# Mutations in a minibinder against TsaE

The target was tRNA threonylcarbamoyladenosine biosynthesis protein TsaE.

Target sequence: MTIIVNDIEELPLVAPKIIKFIGDYRIVLFVAPMGTGKTTLINALCNYLQVSDQPSSPTFSIVNEYSSNVGPIYHFDFYRIKNEQEAYDLGYEDYFYSGSYCFVEWPEKIPTLMPDEFVVIKITVGSDGQRVLNLEKDWPK

Starting binder sequence: RIIRVVLVMYLVKKMRDEGARRRLEERLEAGPTLDEMEEILEEALAVFRAEGNVEGERIARTLLERHRRRRAANQ

Computed backbone of the complex, before any changes:
């Protein structure tokens, strides 16, 4: 599925479409260059899911937990990890297999730790500066 | 397909062999088939082994095994 976002103000209308696409999946991987809006999109999804905190990228930890109407939401940012052992030391499996939403930035830092079921959201920048969201379920299907 | 290419591209960028890196990056950008992706992973495994890169070798081996299992399960 492809979604065009011309303006950040459109994200509240986009978030419901993304959550509908995600369906029963809970692991959501975000692939994009730095500065293209991964965290901004995650914030919009969290707002739609009625998170009570203000979501932000984990700056001192690999994972943040947010309270929401659908239970805990886990927001991972693997940008700073040096190797996959750090994700193991965190106990990432307890989060990924918890049944709660996991929004994962920089999944390429944990290439061998991917679960069998996930949604990938790839963010690219179009020629006019718009964000293009490409959504895909499961690998391979 | 998105995540597979992304993961393998990130892995290949860690190669010290610039010739192999450029060849594999080009093949990944071209949108490889399942057969081509398997060949790319086999070459990546061989390159990291030759470089003595234990981490790269471990990752390439795991991705190759996962790729083969997923292909078999879809047949």
């Amino acid at each position: 599925m492809t979604i065009i976002v011309n303006d950040i103000e459109e994200l509240p209308l986009v978030a419901p479409k993304i959550i509908k696409f995600i369906g029963d999946y809970r692991i959501v991987l975000f692939v994009a260059p730095m500065g293209t809006g991964k965290t901004t999109l995650i914030n919009a999804l969290c707002n739609y899911l009625q998170v009570s905190d203000q979501p932000s990228s984990p700056t001192f930890s690999i994972v943040n937990e947010y309270s929401s109407n659908v239970g805990p939401i886990y927001h991972f940012d693997f940008y700073r990890i040096k190797n996959e052992q750090e994700a193991y030391d965190l106990g990432y499996e307890d989060y990924f297999y918890s049944g709660s939403y996991c929004f994962v930035e920089w999944p390429e830092k944990i290439p061998t730790l991917m679960p069998d079921e996930f949604v990938v959201i790839k963010i690219t920048v179009g020629s006019d500066g718009q964000r293009v969201l490409n959504l895909e379920k499961d690998w391979p299907k | 397909r998105i995540i597979r290419v992304v993961l393998v591209m990130y892995l290949v960028k860690k190669m010290r062999d610039e010739g192999a890196r450029r060849r594999l990056e080009e093949r990944l950008e071209a949108g490889p088939t399942l057969d081509e992706m398997e060949e790319i992973l086999e070459e990546a495994l061989a390159v990291f082994r030759a470089e003595g890169n234990v981490e790269g070798e471990r990752i390439a081996r795991t991705l190759l095994e996962r790729h083969r299992r997923r292909r078999a399960a879809n047949q």

All structures and binding effects described here, however plausible, were computed rather than measured.

## Design 1: I59H

With I59H, predicted affinity was far lower than for the starting design, which remained the reference. In binder helix 4, Ile59 had rested against the target's Pro111 and Thr112, whereas the histidine variant could not be placed with confidence. A polar, flat ring probably suited this patch less well than a branched hydrocarbon.

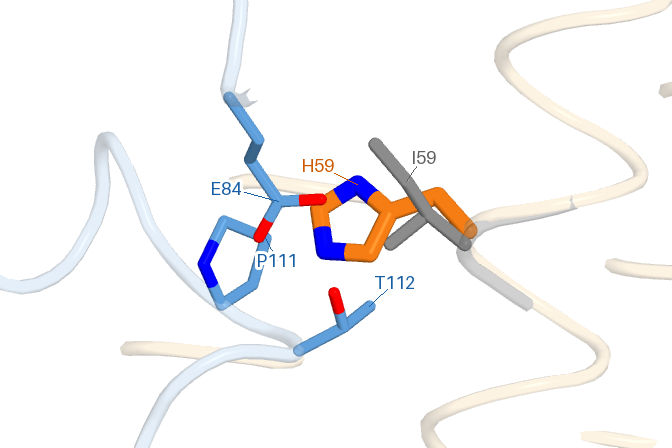
I59H laid onto the reference pose, with the old side chain in gray, the new one in orange, and target Glu84, Pro111 and Thr112 in blue. Throughout, dashed lines are the polar contacts of just the one model drawn; some don't hold up in repeat predictions, and the text doesn't count them.

## Design 2: R4L

R4L strengthened the modelled interaction and was carried forward in the new reference. In binder helix 1, Arg4 had lain against target Trp139. Leu4 found no steady partner, and binder Ile3 lost its contact with target Val120, so the contacts did not explain the gain.

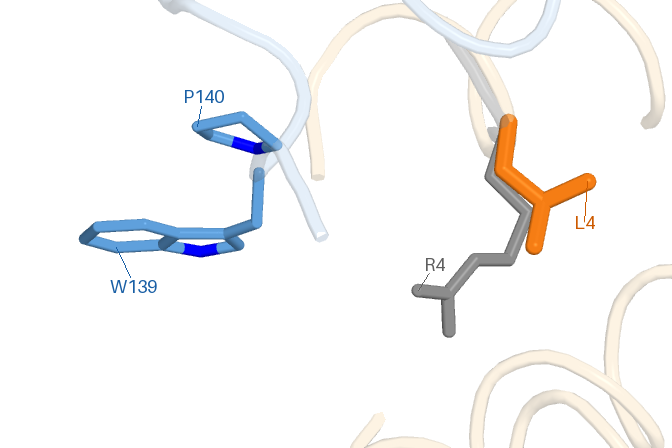
R4L beside target Trp139 and Pro140.

## Design 3: R70Y

R70Y left predicted affinity about the same and was not kept. Arg70, in binder helix 4, had formed a salt bridge with target Asp138; the tyrosine lay against target Trp139 and Pro140 instead. Binder Ile3 and Arg66 also gained contacts with target Val120 and Trp139, respectively. The added packing may have roughly repaid the lost charge pair.

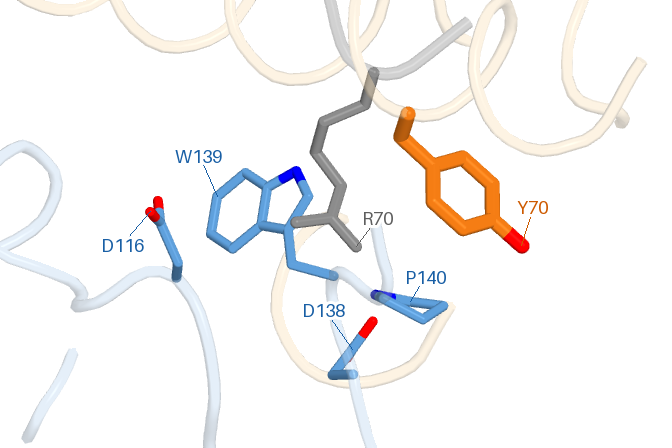
R70Y with target Asp116, Asp138, Trp139 and Pro140.

## Design 4: L7I and I59Q

Together, L7I and I59Q ranked far worse than the reference. Leu7, in binder helix 1, had contacted target Pro111 and Met114, while binder Ile59 met Pro111 from helix 4. No reliable pose emerged for the variant. Changing the branching of one side chain and the polarity of the other may have spoiled this shared hydrophobic patch, but their effects could not be separated.

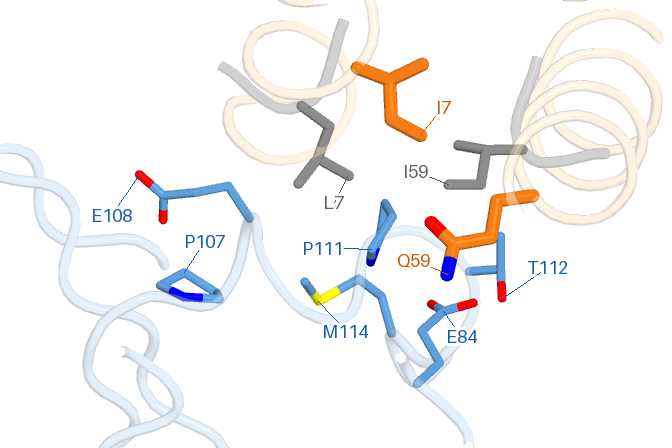
L7I and I59Q laid onto the reference pose, near target Pro111, Thr112 and Met114.

## Design 5: L7K

L7K alone made the design far less likely to bind, by the model. Where binder Leu7 had nestled against target Pro111 and Met114, lysine left the binding position uncertain. The likely cost was bringing a charged group, which prefers water, onto a nonpolar surface.

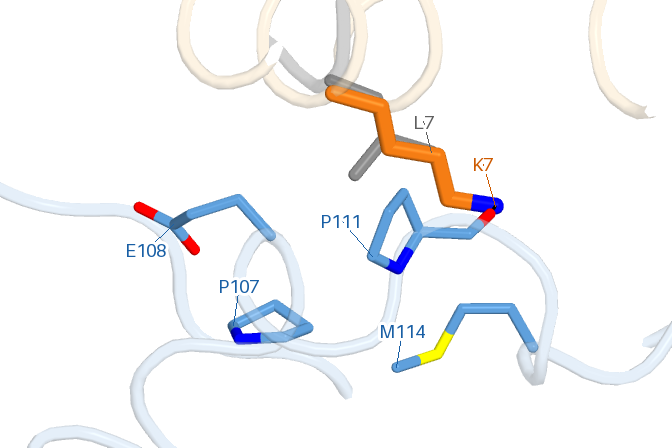
L7K among target Pro107, Glu108, Pro111 and Met114.

## Design 6: I2L and R58Q

The modelled interaction got weaker with I2L and R58Q, and neither was retained. In binder helix 1, Leu2 preserved the isoleucine's contacts with target Val120, Lys122 and Glu136, including the backbone hydrogen bond to Glu136, and binder Ile3 regained Val120. In helix 4, however, Gln58 had no lasting contact to replace the salt bridge from Arg58 to target Glu84. That loss seemed the likelier cause, although neither mutation was tested alone.

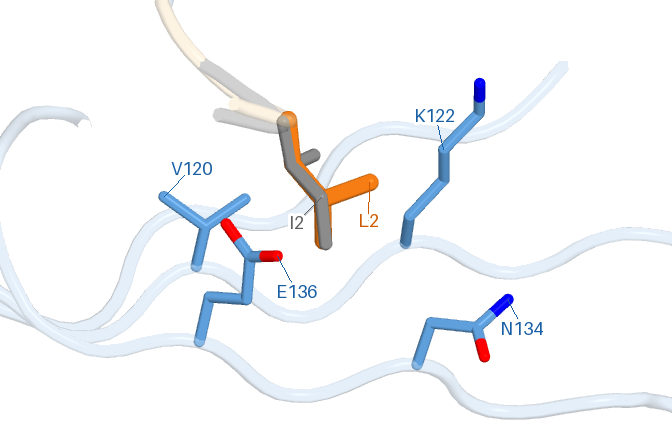
I2L with target Val120, Lys122, Asn134 and Glu136.

## Design 7: R1E and I3Q

The design carrying R1E and I3Q was expected to be a far weaker binder. Arg1, at the binder's N-terminus, had only grazed target Glu136 and Asp138, while Ile3 in helix 1 sat against target Leu29 and Phe118. The variant had no dependable pose. A polar glutamine plausibly fitted that hydrophobic pair poorly, and the new glutamate may also have been repelled by the two acidic residues.

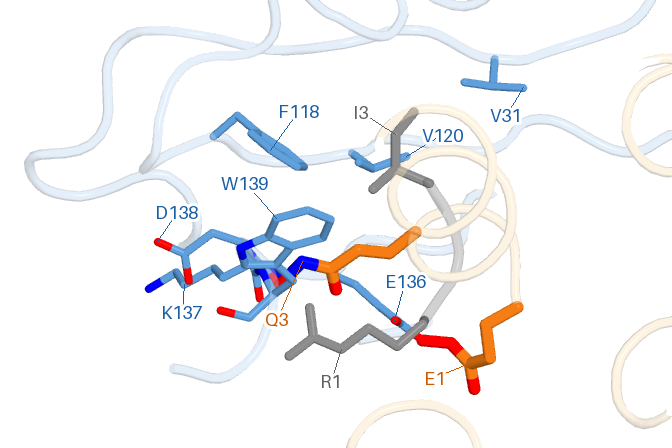
R1E and I3Q near target Phe118, Val120, Glu136 and Asp138.

## Design 8: L7A and Y10N

Predicted affinity was lower with L7A and Y10N, both in binder helix 1. Ala7 merely brushed target Glu108, Pro111 and Met114, the last two of which leucine had covered. Tyr10 had leaned on target Glu108 and Lys109; Asn10 kept only Glu108, adding a hydrogen bond to its backbone. Binder Arg1 picked up target Pro140, and binder Ile3 reached target Pro107 and Met114, but these gains apparently did not make up for the smaller side chains.

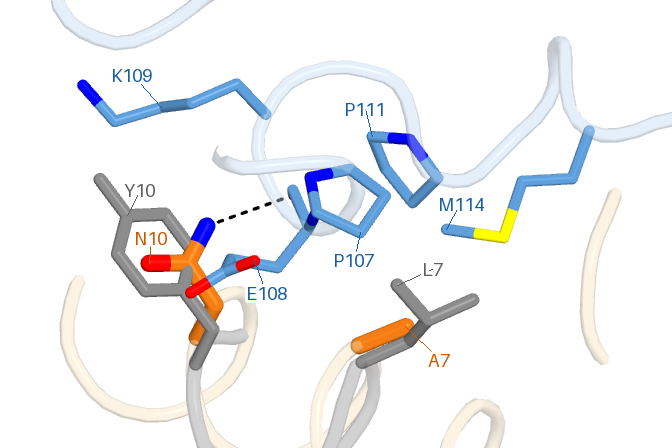
L7A and Y10N beside target Glu108, Lys109, Pro111 and Met114.

## Design 9: L63K and R70Q

L63K with R70Q ranked far worse than the reference. In binder helix 4, Leu63 had lightly touched target Pro111 and Arg70 had paired with target Asp138; the model could not settle on a placement for the variant. Since R70Y had given up the same salt bridge without apparent cost, suspicion fell on the lysine's charge at the edge of the nonpolar patch.

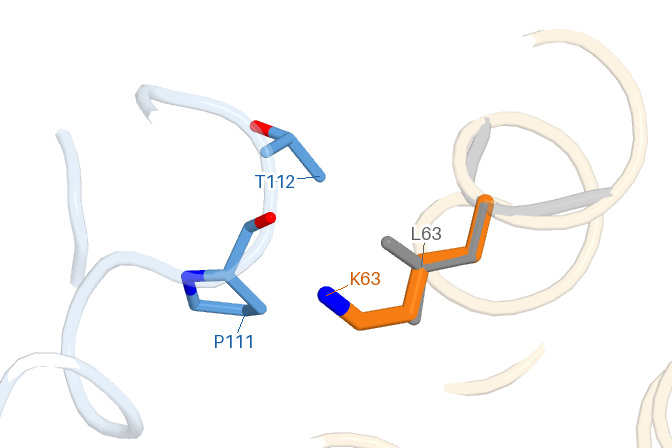
L63K laid onto the reference pose, next to target Pro111 and Thr112.

## Design 10: V6F and L7Y

V6F and L7Y greatly weakened the modelled interaction. Binder Val6 had fitted against target Val31 and Glu108, and its neighbor Leu7 against target Pro111 and Met114. With two aromatic rings on this face of helix 1, no convincing complex was predicted, perhaps because their bulk kept the helix from seating.

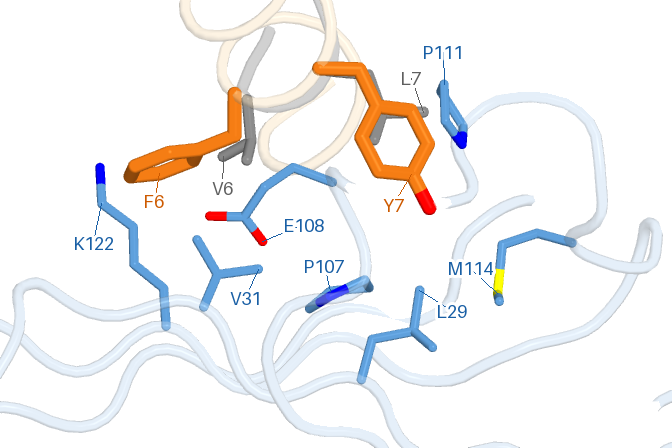
V6F and L7Y with target Val31, Glu108, Pro111 and Met114.

## Design 11: I2L and R58E

Combining I2L with R58E gave a design expected to bind more weakly than the reference. Binder Leu2 traded target Val120 for Asn134, keeping Lys122, Glu136 and the backbone hydrogen bond, while binder Ile3 took up Val120. Glu58 lost the arginine's salt bridge to target Glu84 and gained nothing stable in return. This again suggested a useful positive charge at position 58, though I2L accompanied both tests and could have contributed.

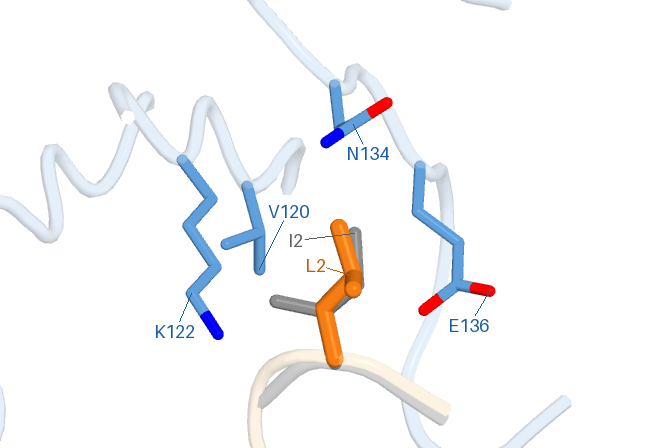
I2L near target Val120, Lys122, Asn134 and Glu136.

## Design 12: R66K and R70K

R66K and R70K ranked about level with the reference, which stayed in place. In binder helix 4, Arg66 had lain against target Met114, hydrogen-bonded to the backbones of Met114 and Pro115, and formed a salt bridge with Asp116. Lys66 only skimmed target Thr112 and Met114, and Lys70 lost the bridge to target Asp138. The contacts did not explain this tolerance, although keeping positive charge near the aspartates may have helped.

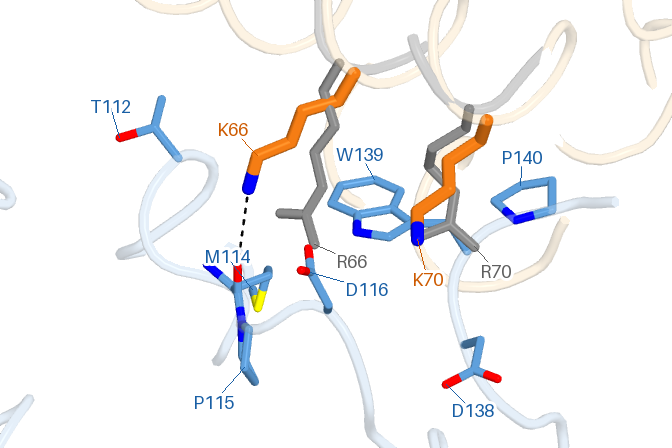
R66K and R70K with target Met114, Pro115, Asp116 and Asp138.

## Design 13: Y10M and R66D

By the model, binding was far less likely with Y10M and R66D. Binder Tyr10 had covered target Glu108 and Lys109, and binder Arg66 had engaged target Met114, Pro115 and Asp116, but the variant's placement was unresolved. Unlike lysine, aspartate at position 66 reversed the charge and may have repelled Asp116. Losing the tyrosine ring could also have mattered.

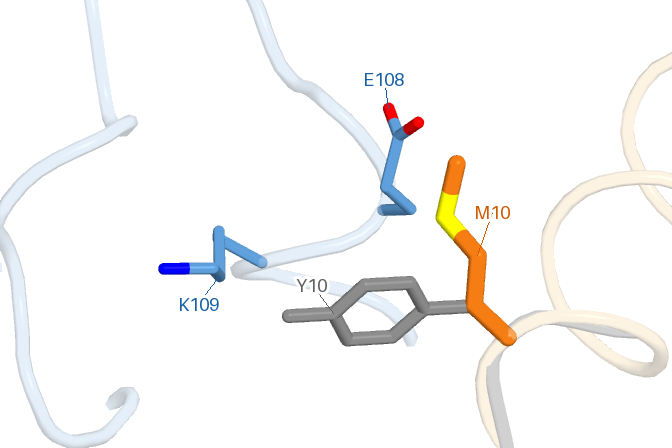
Y10M laid onto the reference pose, beside target Glu108 and Lys109.

## Design 14: V6L and Y10K

V6L and Y10K brought a large drop in predicted affinity. Binder Leu6 met target Val31 and Glu108 as valine had, while Lys10 kept target Glu108 but lost Lys109. New contacts from binder Ile3 to target Met114 and Val120, and a salt bridge from binder Arg69 to target Asp116, did not rescue the design. The contact changes hardly accounted for so large a drop; crowding at position 6 or repulsion between the two lysines were possible causes.

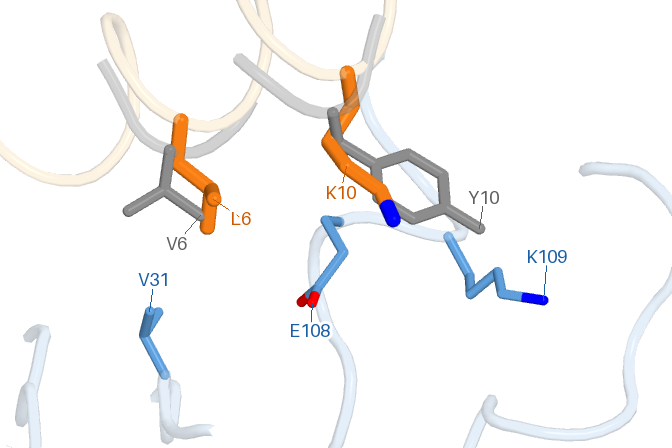
V6L and Y10K near target Val31, Glu108 and Lys109.

## Design 15: I2T and R70N

I2T and R70N ranked better and joined R4L in the new reference. The pose shifted, and binder Thr2 touched target Pro140 in place of Val120, Lys122 and Glu136, giving up the backbone hydrogen bond. Binder Asn70 lay against target Trp139, replacing the arginine's bridge to Asp138. Binder Leu4 also reached Trp139, Ile3 exchanged target Leu29 for Val120, and binder Arg1 came close to the like charge of target Lys122. Better packing around Trp139 may have outweighed the losses, but neither mutation could be credited alone.

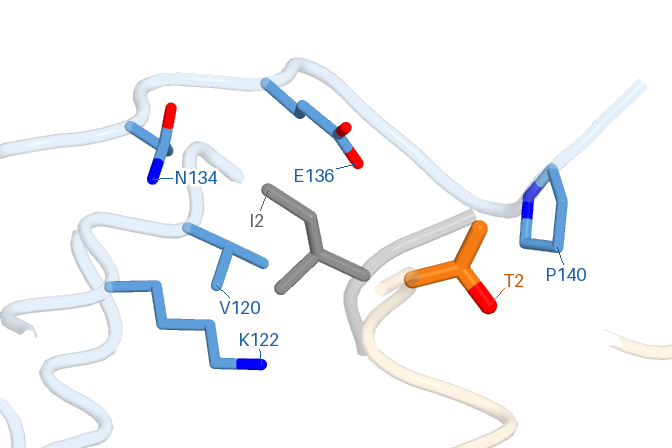
I2T with target Val120, Lys122, Glu136 and Pro140.

## Design 16: R1M and T2I

With R1M and T2I, predicted affinity was higher than for Design 15, and both were kept. Binder Met1 removed the positive side chain near target Lys122, touched target Pro140 and made a backbone hydrogen bond to Glu136. The restored Ile2 left Pro140 for target Val120, Lys122, Asn134 and Glu136, recovering its own backbone hydrogen bond.

Binder Ile3, Leu7 and Leu34 gained target Leu29, Glu108 and Pro140, respectively, while binder Arg66 lost its packing with Met114 and its hydrogen bond to Pro115. Relief of repulsion and fuller hydrophobic contact could both have contributed.

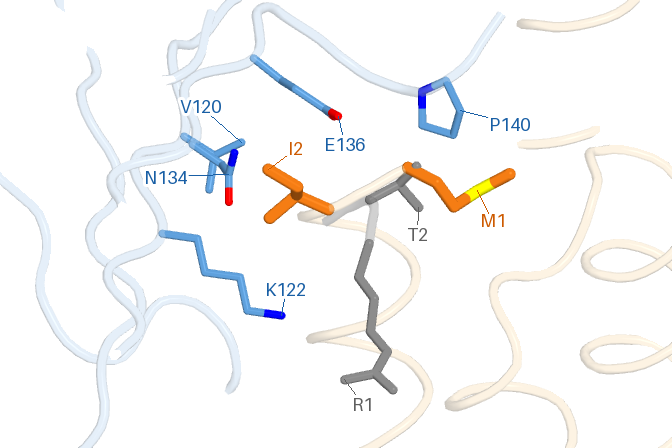
R1M and T2I among target Val120, Lys122, Asn134, Glu136 and Pro140.

## The final design: R1M, R4L and R70N

Design 16 was the best overall and ranked far better than the start. With isoleucine back at position 2, its net mutations were R1M, R4L and R70N, and its interface was predicted with confidence.

Final binder sequence: MIILVVLVMYLVKKMRDEGARRRLEERLEAGPTLDEMEEILEEALAVFRAEGNVEGERIARTLLERHRRNRAANQ

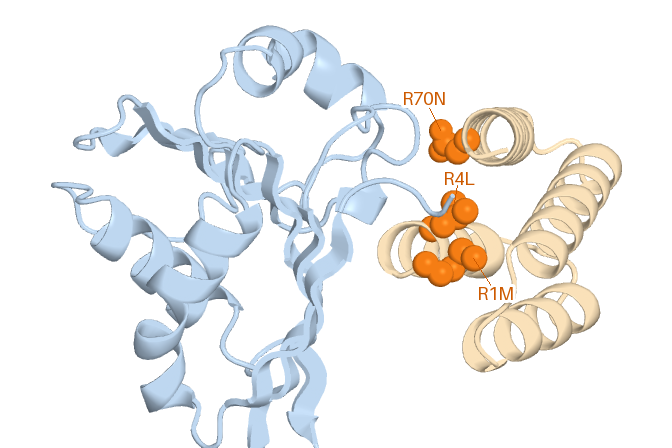
The whole final complex, with the target in pale blue, the binder in pale orange, and the side chains changed by R1M, R4L and R70N as orange spheres.

## What TsaE wanted from a binder

The predictions favored an interface carried by binder helices 1 and 4, with aliphatic side chains at its center. Leu7 and Ile59, around target Pro111, had the clearest support, since a single charged or polar replacement at either ranked far worse. Paired mutations gave less direct support to Ile3 against target Leu29 and Phe118, a small Val6 against target Val31, and an aromatic Tyr10 across target Glu108 and Lys109.

Around that center, the model preferred nonpolar Met1, Ile2 and Leu4 on the binder, although Thr2 was accommodated in a shifted pose. It also appeared to favor positive charge at binder positions 58 and 66, opposite target Glu84 and Asp116. Binder position 70 was more permissive and needed no salt bridge.

The changes to avoid, by these predictions, were polar or charged side chains at binder positions 7 and 59, and probably at 3 and 63. Designs with extra bulk at 6, a different size or shape at 7, no ring at 10, no positive charge at 58 or an acid at 66 also ranked worse, though each of those designs carried two mutations.